Interviewer: The starting design is a nanobody against a DUF370 domain-containing protein from a Syntrophomonadaceae bacterium.

Target: MFLHLGSDNMITTDQIIAIINIDEIVNKSIQDIIDIGIVEKKVNQIVPKDKAKSLIITTDRIFLSPISSATLLKRAKQSHEGGNYDTSGKWI

Starting design: QVQLQESGGGLVQAGGSLRLSCAASGSIFSINAMGWYRQAPGKQREFVAISLPTFDLYAGSVKGRFTISRDNAKNTVYLQMNSLEPEDTAVYYCNVRQGSKSYWGQGTQVTVSA

Predicted starting complex, target first:
Amino acid sequence: MFLHLGSDNMITTDQIIAIINIDEIVNKSIQDIIDIGIVEKKVNQIVPKDKAKSLIITTDRIFLSPISSATLLKRAKQSHEGGNYDTSGKWI
Amino acid sequence: QVQLQESGGGLVQAGGSLRLSCAASGSIFSINAMGWYRQAPGKQREFVAISLPTFDLYAGSVKGRFTISRDNAKNTVYLQMNSLEPEDTAVYYCNVRQGSKSYWGQGTQVTVSA
Repeated sequence: MFLHLGSDNMITTDQIIAIINIDEIVNKSIQDIIDIGIVEKKVNQIVPKDKAKSLIITTDRIFLSPISSATLLKRAKQSHEGGNYDTSGKWI
Repeated sequence: QVQLQESGGGLVQAGGSLRLSCAASGSIFSINAMGWYRQAPGKQREFVAISLPTFDLYAGSVKGRFTISRDNAKNTVYLQMNSLEPEDTAVYYCNVRQGSKSYWGQGTQVTVSA
């Protein structure tokens, strides 16, 4: 029931709201979430924003991870069946 | 199984206000998140706001005008929409997440006229 996000960062898979691909194109809605989240200190930047490949929204905080959304989704499905996660930059 | 009932949409003049409601019923154990999305004709569905246990998130285009809130005793999420603009015209969808499952309402129409 745990998902590693990189380095020493782990979460429980039942906290996951969305796993979003941010490797290249980030739409305004996603950019606003990151920017506002940083200002409000709700973002854990495992890597700097410009090096992150995925954005993970959870019930408690937001993570910027160097691990791709595809990899995180695969790991999350192995730990937590039946979930719907968006790895394309769209909300679920 | 969770059922969602949306209400509160309608026609309103620019500058006006509406309050959307979405009540969740059925097999409710522990709702993780409740939120609102919208889709205008010919556009992709876009995020509006989401209520999480410790914080809320807003799209930049609605921040300061819209307020999300919820009543956990009623399993109901609200969207107070103030200072409405014609660009806010869309079908608004409620989304509820319980565990790893995501539930969607059928949508409520909001139309903002000049």

How does it sit?

Designer: However plausible, the structures and binding effects here are computed, not measured. With each chain numbered sequentially, the binder's CDR2 lays L52 on target I17, P53 on T59, F55 on K42, D60, R61 and I62, and L57 on I57 and I62. Binder Y37, F47 and I50 gather at target W91, framework residues meet the target helix bearing D32, I33 and I36, and R97 in CDR3 hydrogen-bonds to the backbone of target I16. Each trial is compared with the parent, the best design so far.

Interviewer: Does T54->P with F55->Q reduce the binder's affinity?

Designer: Yes, predicted affinity drops sharply. In the parent, T54 grazes target T59 and D60, while F55 rests against K42, D60, R61 and I62. The variant cannot be placed reliably. Proline constrains the backbone and glutamine removes an aromatic ring, so either mutation could be responsible.

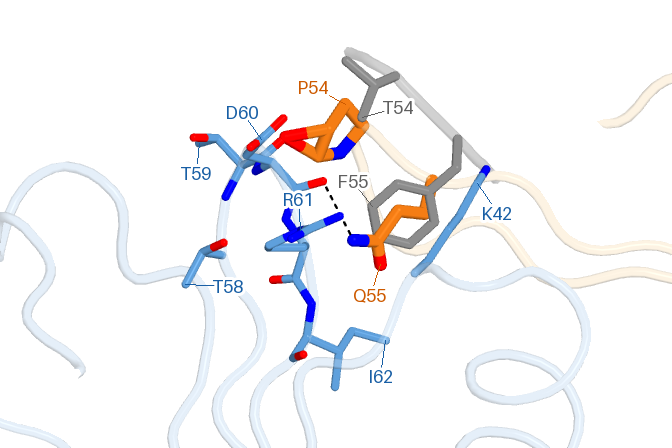
T54->P and F55->Q by target K42 and T58 to I62, with old side chains gray, new ones orange and target residues blue. Only one of the repeated predictions is pictured each time, with dashes for its possible hydrogen bonds; the text counts only contacts that most of the models share.

Interviewer: Can you tell me whether F55->V alone damages the interface?

Designer: Yes, binding is expected to suffer badly. The packing of F55 gives way to no dependable pose. Valine is hydrophobic too, but probably too short to span target I62 and the aliphatic stems of K42 and R61.

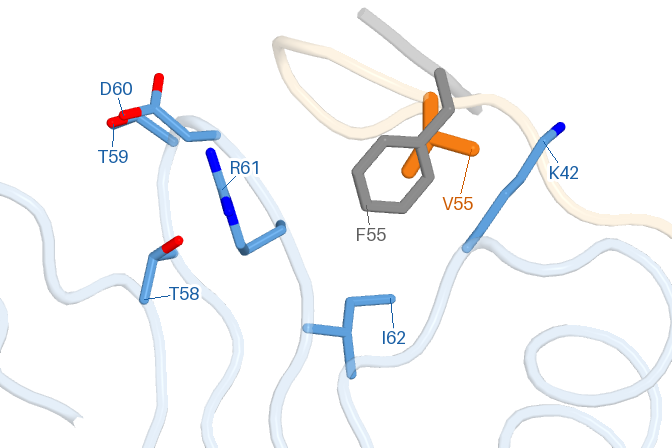
F55->V beside target K42, D60, R61 and I62.

Interviewer: Is F29->S with L52->G likely to harm binding?

Designer: Yes, it is predicted to be very harmful. Binder F29 has no steady contact, L52 lies on target I17, and the variant's placement is uncertain. Glycine may leave a gap and loosen CDR2, though losing F29 could also unsettle the binder's own fold.

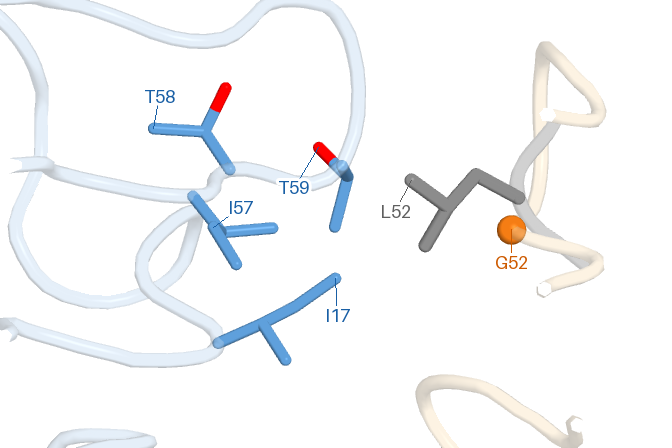
L52->G near target I17, I57, T58 and T59.

Interviewer: Does F55->H with S100->R lower affinity?

Designer: Yes, modelled affinity falls steeply. In the parent, S100 only skims target G82 to Y85, whereas F55 is well packed. No convincing pose emerges afterward. I suspect the more polar histidine replaces phenylalanine poorly, but the arginine's effect isn't separated out.

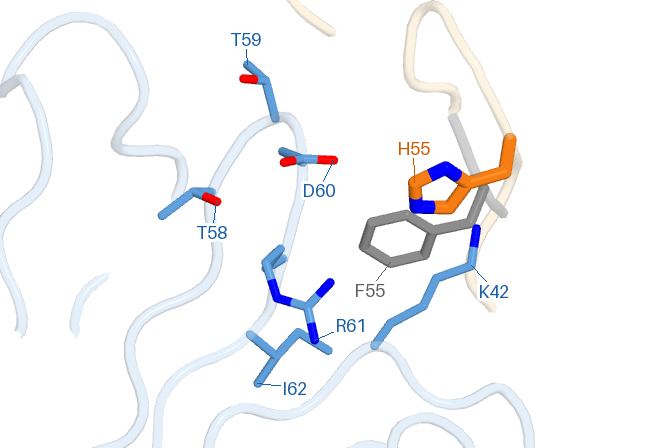
F55->H beside target K42, D60, R61 and I62.

Interviewer: Can you say whether S100->G damages the interface?

Designer: No, it is predicted to benefit binding, and it becomes the parent. G100 still touches lightly, now along target N84 to T87, but the pose shifts. Binder N32 gains packing on target I17, F47 on S29 and I50 on I33, while F47 leaves W91, L52 leaves I17 and L57 leaves I62. Glycine's backbone freedom may let the binder settle differently.

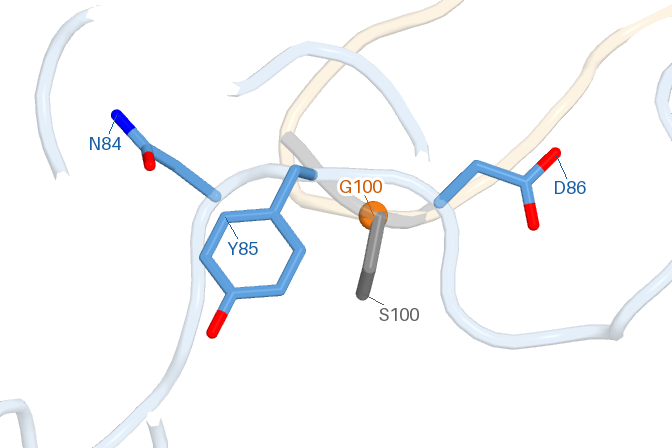
S100->G near target N84, Y85 and D86, with the old binder laid onto the new pose.

Interviewer: Is P53->L with F55->Q likely to be harmful?

Designer: Yes, severely so in the prediction. The parent's P53 sits on target I17 and T59, with F55 still against K42 and D60 to I62. The variant has no trustworthy pose, perhaps because it loses both a loop-shaping proline and the aromatic ring.

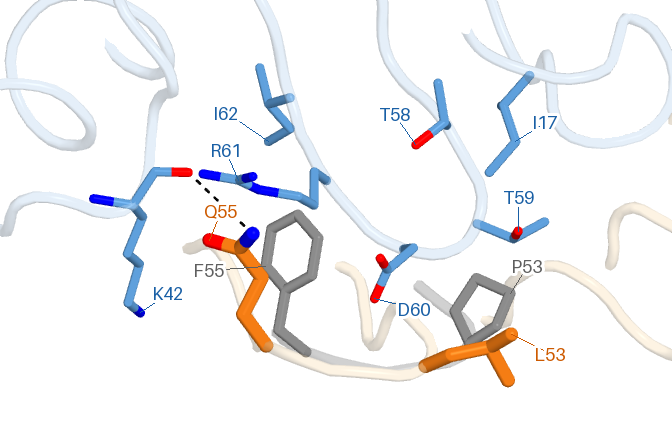
P53->L and F55->Q by target I17, K42 and T58 to I62.

Interviewer: Does L52->Y with R97->E reduce affinity?

Designer: Yes, computed affinity decreases greatly. In this parent, L52 meets target I57, while R97 forms a salt bridge with target D86, lies against W91 and hydrogen-bonds to its backbone. The variant's position is unresolved. Tyrosine may crowd the site, or glutamate may repel D86.

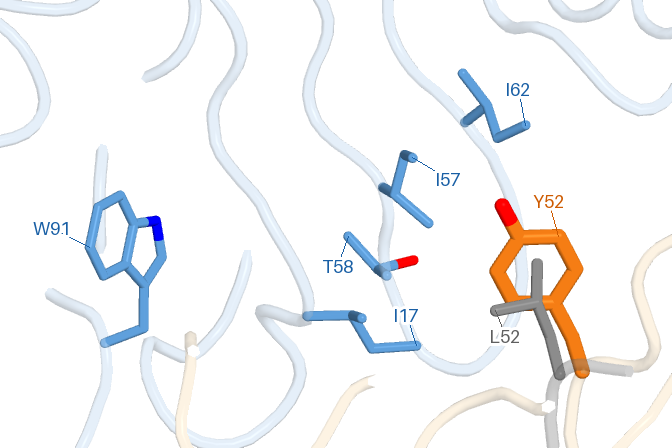
L52->Y among target I17, I57, I62 and W91.

Interviewer: Would you be able to tell me whether I50->V damages the interface?

Designer: Yes, predicted binding suffers. Binder I50 reaches target I33 and W91, but valine, one carbon shorter, keeps only W91. The backbone hydrogen bond between binder T54 and target T59 also goes, suggesting that the longer side chain helps seat CDR2.

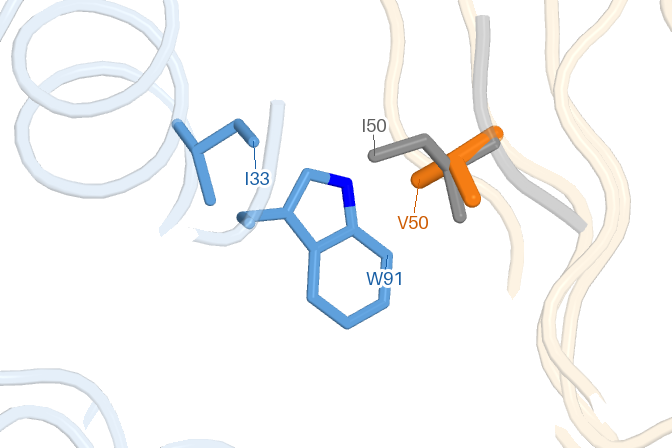
I50->V beside target I33 and W91.

Interviewer: Is P53->V likely to hurt binding?

Designer: Yes, it is expected to hurt. Valine keeps proline's contact with target T59 but loses I17, and binder I50 comes away from target I33. Proline's ring may hold the turn in a shape that fits this surface.

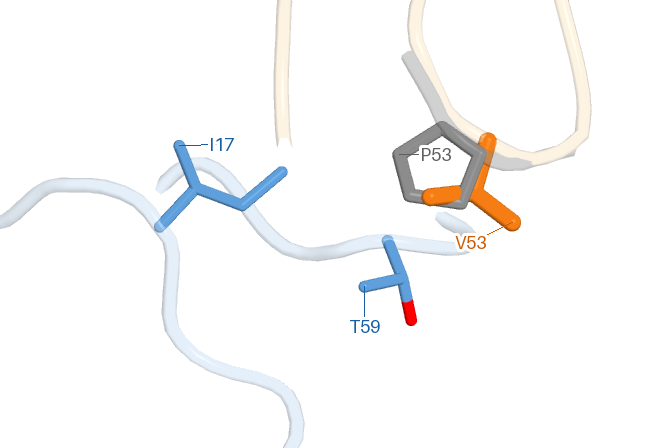
P53->V beside target I17 and T59.

Interviewer: Does G100->V weaken affinity?

Designer: Yes, predicted affinity decreases. Valine packs against target Y85, which glycine only brushes, but binder I50 loses target I33. A branched side chain may restrict CDR3 at a cost that the added contact doesn't repay.

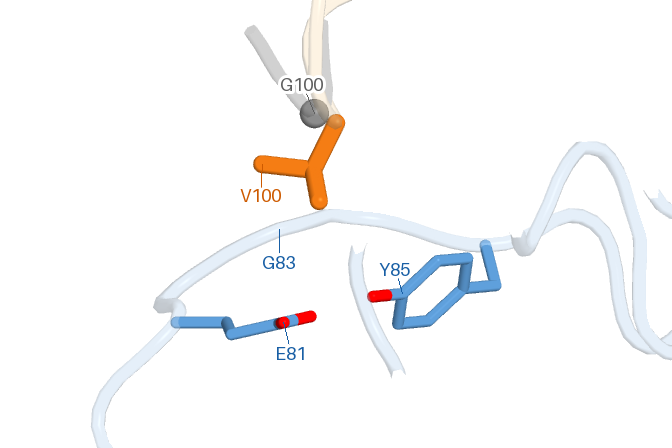
G100->V near target E81, G83 and Y85, with the old binder laid onto the new pose.

Interviewer: Can you tell me whether I50->A with D56->I damages the interface?

Designer: Yes, modelled binding suffers heavily. The parent's I50 bridges target I33 and W91, while D56 hardly reaches target E40. The variant finds no reliable placement. A cavity left by alanine would fit the valine result at 50, but neither mutation is isolated.

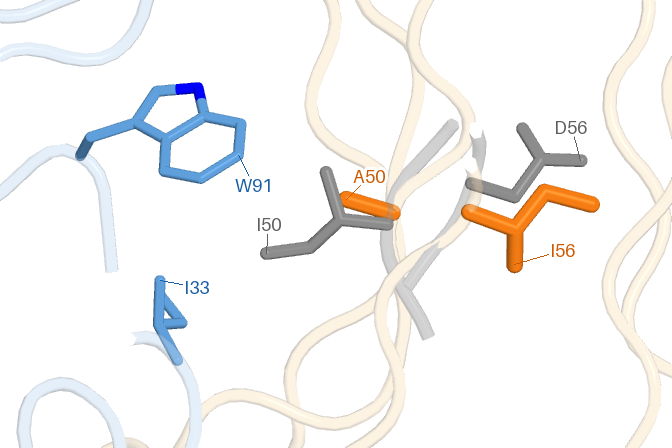
I50->A and D56->I with target I33 and W91.

Interviewer: Is N32->P with G99->A likely to be harmful?

Designer: Yes, the prediction is weaker binding. Proline loses the packing of N32 on target I17, and binder I50 parts from target I33. Alanine grazes target N84 and Y85 just as glycine does. The contacts point toward position 32 without proving it.

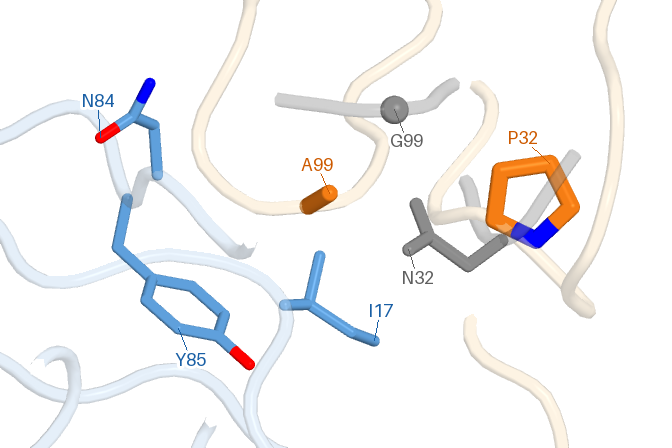
N32->P and G99->A with target I17, N84 and Y85.

Interviewer: Does N32->Y with T54->L reduce affinity?

Designer: Yes, expected affinity falls a long way. In the parent, N32 touches target I17, and T54 hydrogen-bonds to target D60 and the backbone of T59. No clear pose survives. Leucine lacks threonine's hydroxyl and tyrosine adds bulk, and either might disrupt the fit.

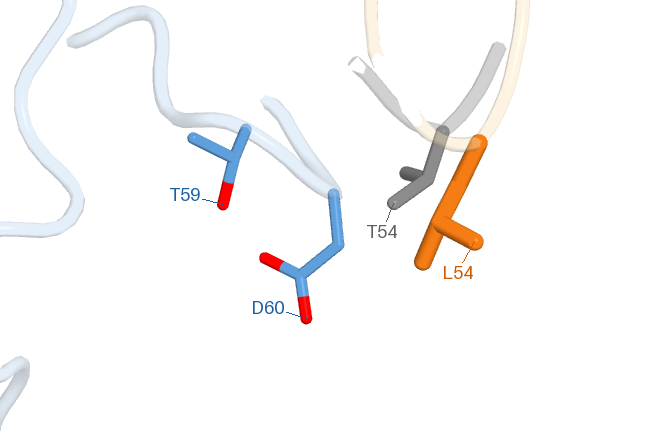
T54->L beside target T59 and D60.

Interviewer: Can you say whether G99->S damages the interface?

Designer: No, binding is predicted to hold about level, and the parent stays. Glycine's faint touch on target N84 and Y85 becomes no steady contact with serine, so that touch probably contributes little.

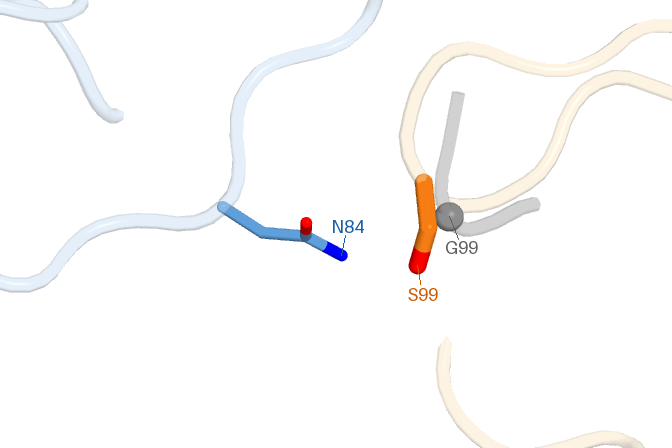
G99->S near target N84.

Interviewer: Is F55->T likely to harm binding?

Designer: Yes, the predicted harm is large. With the ring gone from target K42, D60, R61 and I62, the binder cannot be placed with confidence. Threonine is shaped like valine and presumably leaves the same surface uncovered.

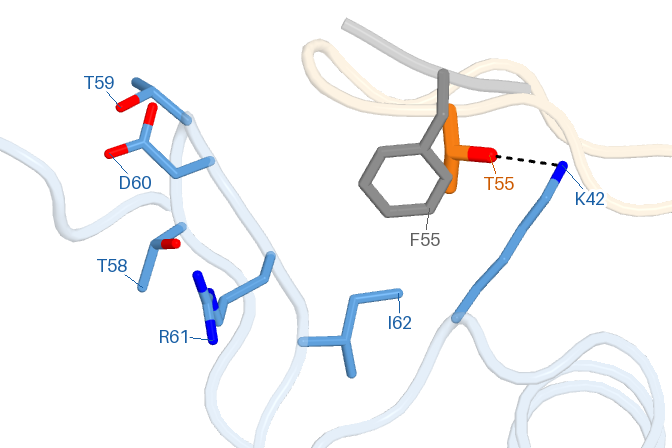
F55->T beside target K42, D60, R61 and I62.

Interviewer: Does F55->E lower affinity?

Designer: Yes, computed affinity plunges. Glutamate could in principle pair with target K42 or R61, but no credible pose replaces the ring's packing. The site seems to favor a broad nonpolar face, and nearby target E40 and D60 may repel an acid.

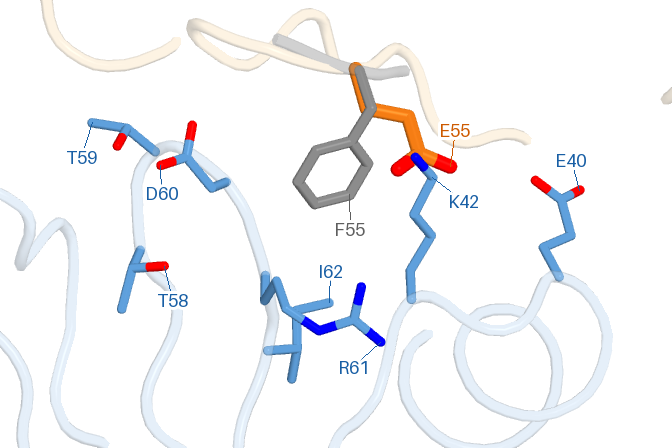
F55->E by target E40, K42 and T58 to I62, with the variant laid onto the parent's pose.

Interviewer: Can you tell me whether N32->L with A33->S damages the interface?

Designer: Yes, predicted binding suffers greatly. The parent's N32 rests on target I17, and its A33 just reaches I17 and W91. The variant has no settled pose, and these modest contacts don't explain so large a loss.

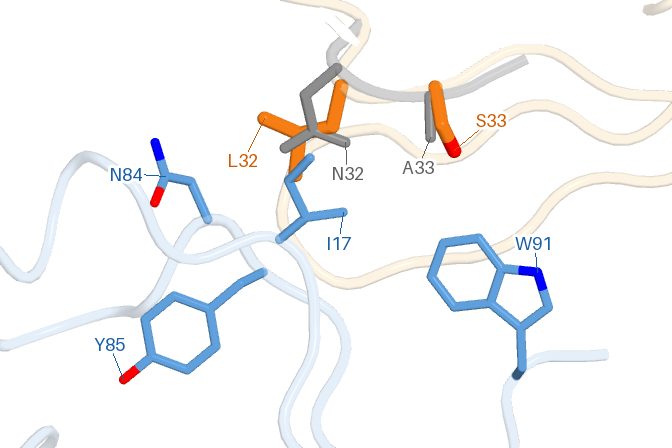
N32->L and A33->S near target I17, N84, Y85 and W91, with the variant laid onto the parent's pose.

Interviewer: Is D56->L with R97->L likely to be harmful?

Designer: No, it is predicted to be highly beneficial, and both mutations are kept. Position 97 gives up its salt bridge to target D86 and its hydrogen bond to W91, and now packs against I17, A18 and W91. Position 56 goes from grazing target E40 to no steady contact. Binder I31 gains target I17 and T59, and Y37 gains S29, while N32 loses I17, I50 loses I33 and L52 loses I57. Leucine at 97 plausibly suits its nonpolar neighbors, but the credit belongs to the pair.

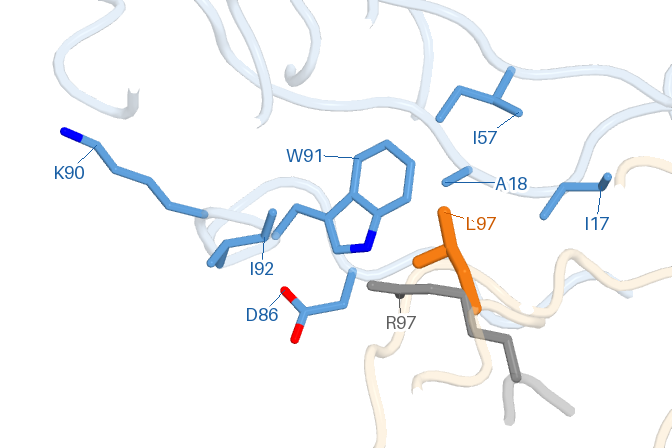
R97->L among target I17, A18, D86 and W91.

Interviewer: Which design comes out best overall?

Designer: The one carrying D56->L, R97->L and S100->G. It is predicted to bind far better than the start, with a confidently modelled interface.

Final design: QVQLQESGGGLVQAGGSLRLSCAASGSIFSINAMGWYRQAPGKQREFVAISLPTFLLYAGSVKGRFTISRDNAKNTVYLQMNSLEPEDTAVYYCNVLQGGKSYWGQGTQVTVSA

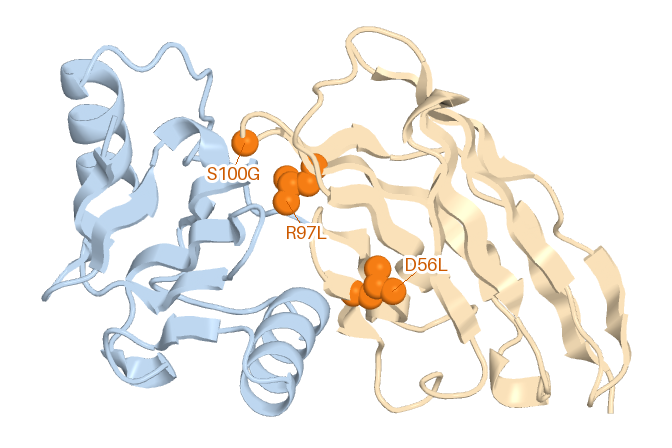
The final complex, with the target pale blue, the binder pale orange and side chains that differ from the start as orange spheres.

Interviewer: What does this target want from a binder?

Designer: The predictions favor hydrophobic packing around target I17, A18 and W91, alongside a closely fitted CDR2. In the binder, that means phenylalanine at 55, isoleucine at 50, proline at 53 and probably threonine at 54 for its hydrogen bonds to target T59 and D60. In CDR3 they favor glycine at 100 and leucine at 97, the latter seen only together with L56. In the final model, binder G99 and G100 form backbone hydrogen bonds with target I17, and N95 and S102 hydrogen-bond to target W91. The framework contributes too, with F47 on target S29, I33 and I36, and K63 in a salt bridge with target E40.

They argue against small or charged replacements for binder F55, a shorter side chain at 50, and valine at 53 or 100. Changes at 32 and 52 also fare poorly, though only ever in pairs. And they favor judging the whole interface, since the contact between binder I50 and target I33 disappears in several weaker designs and in the best one too.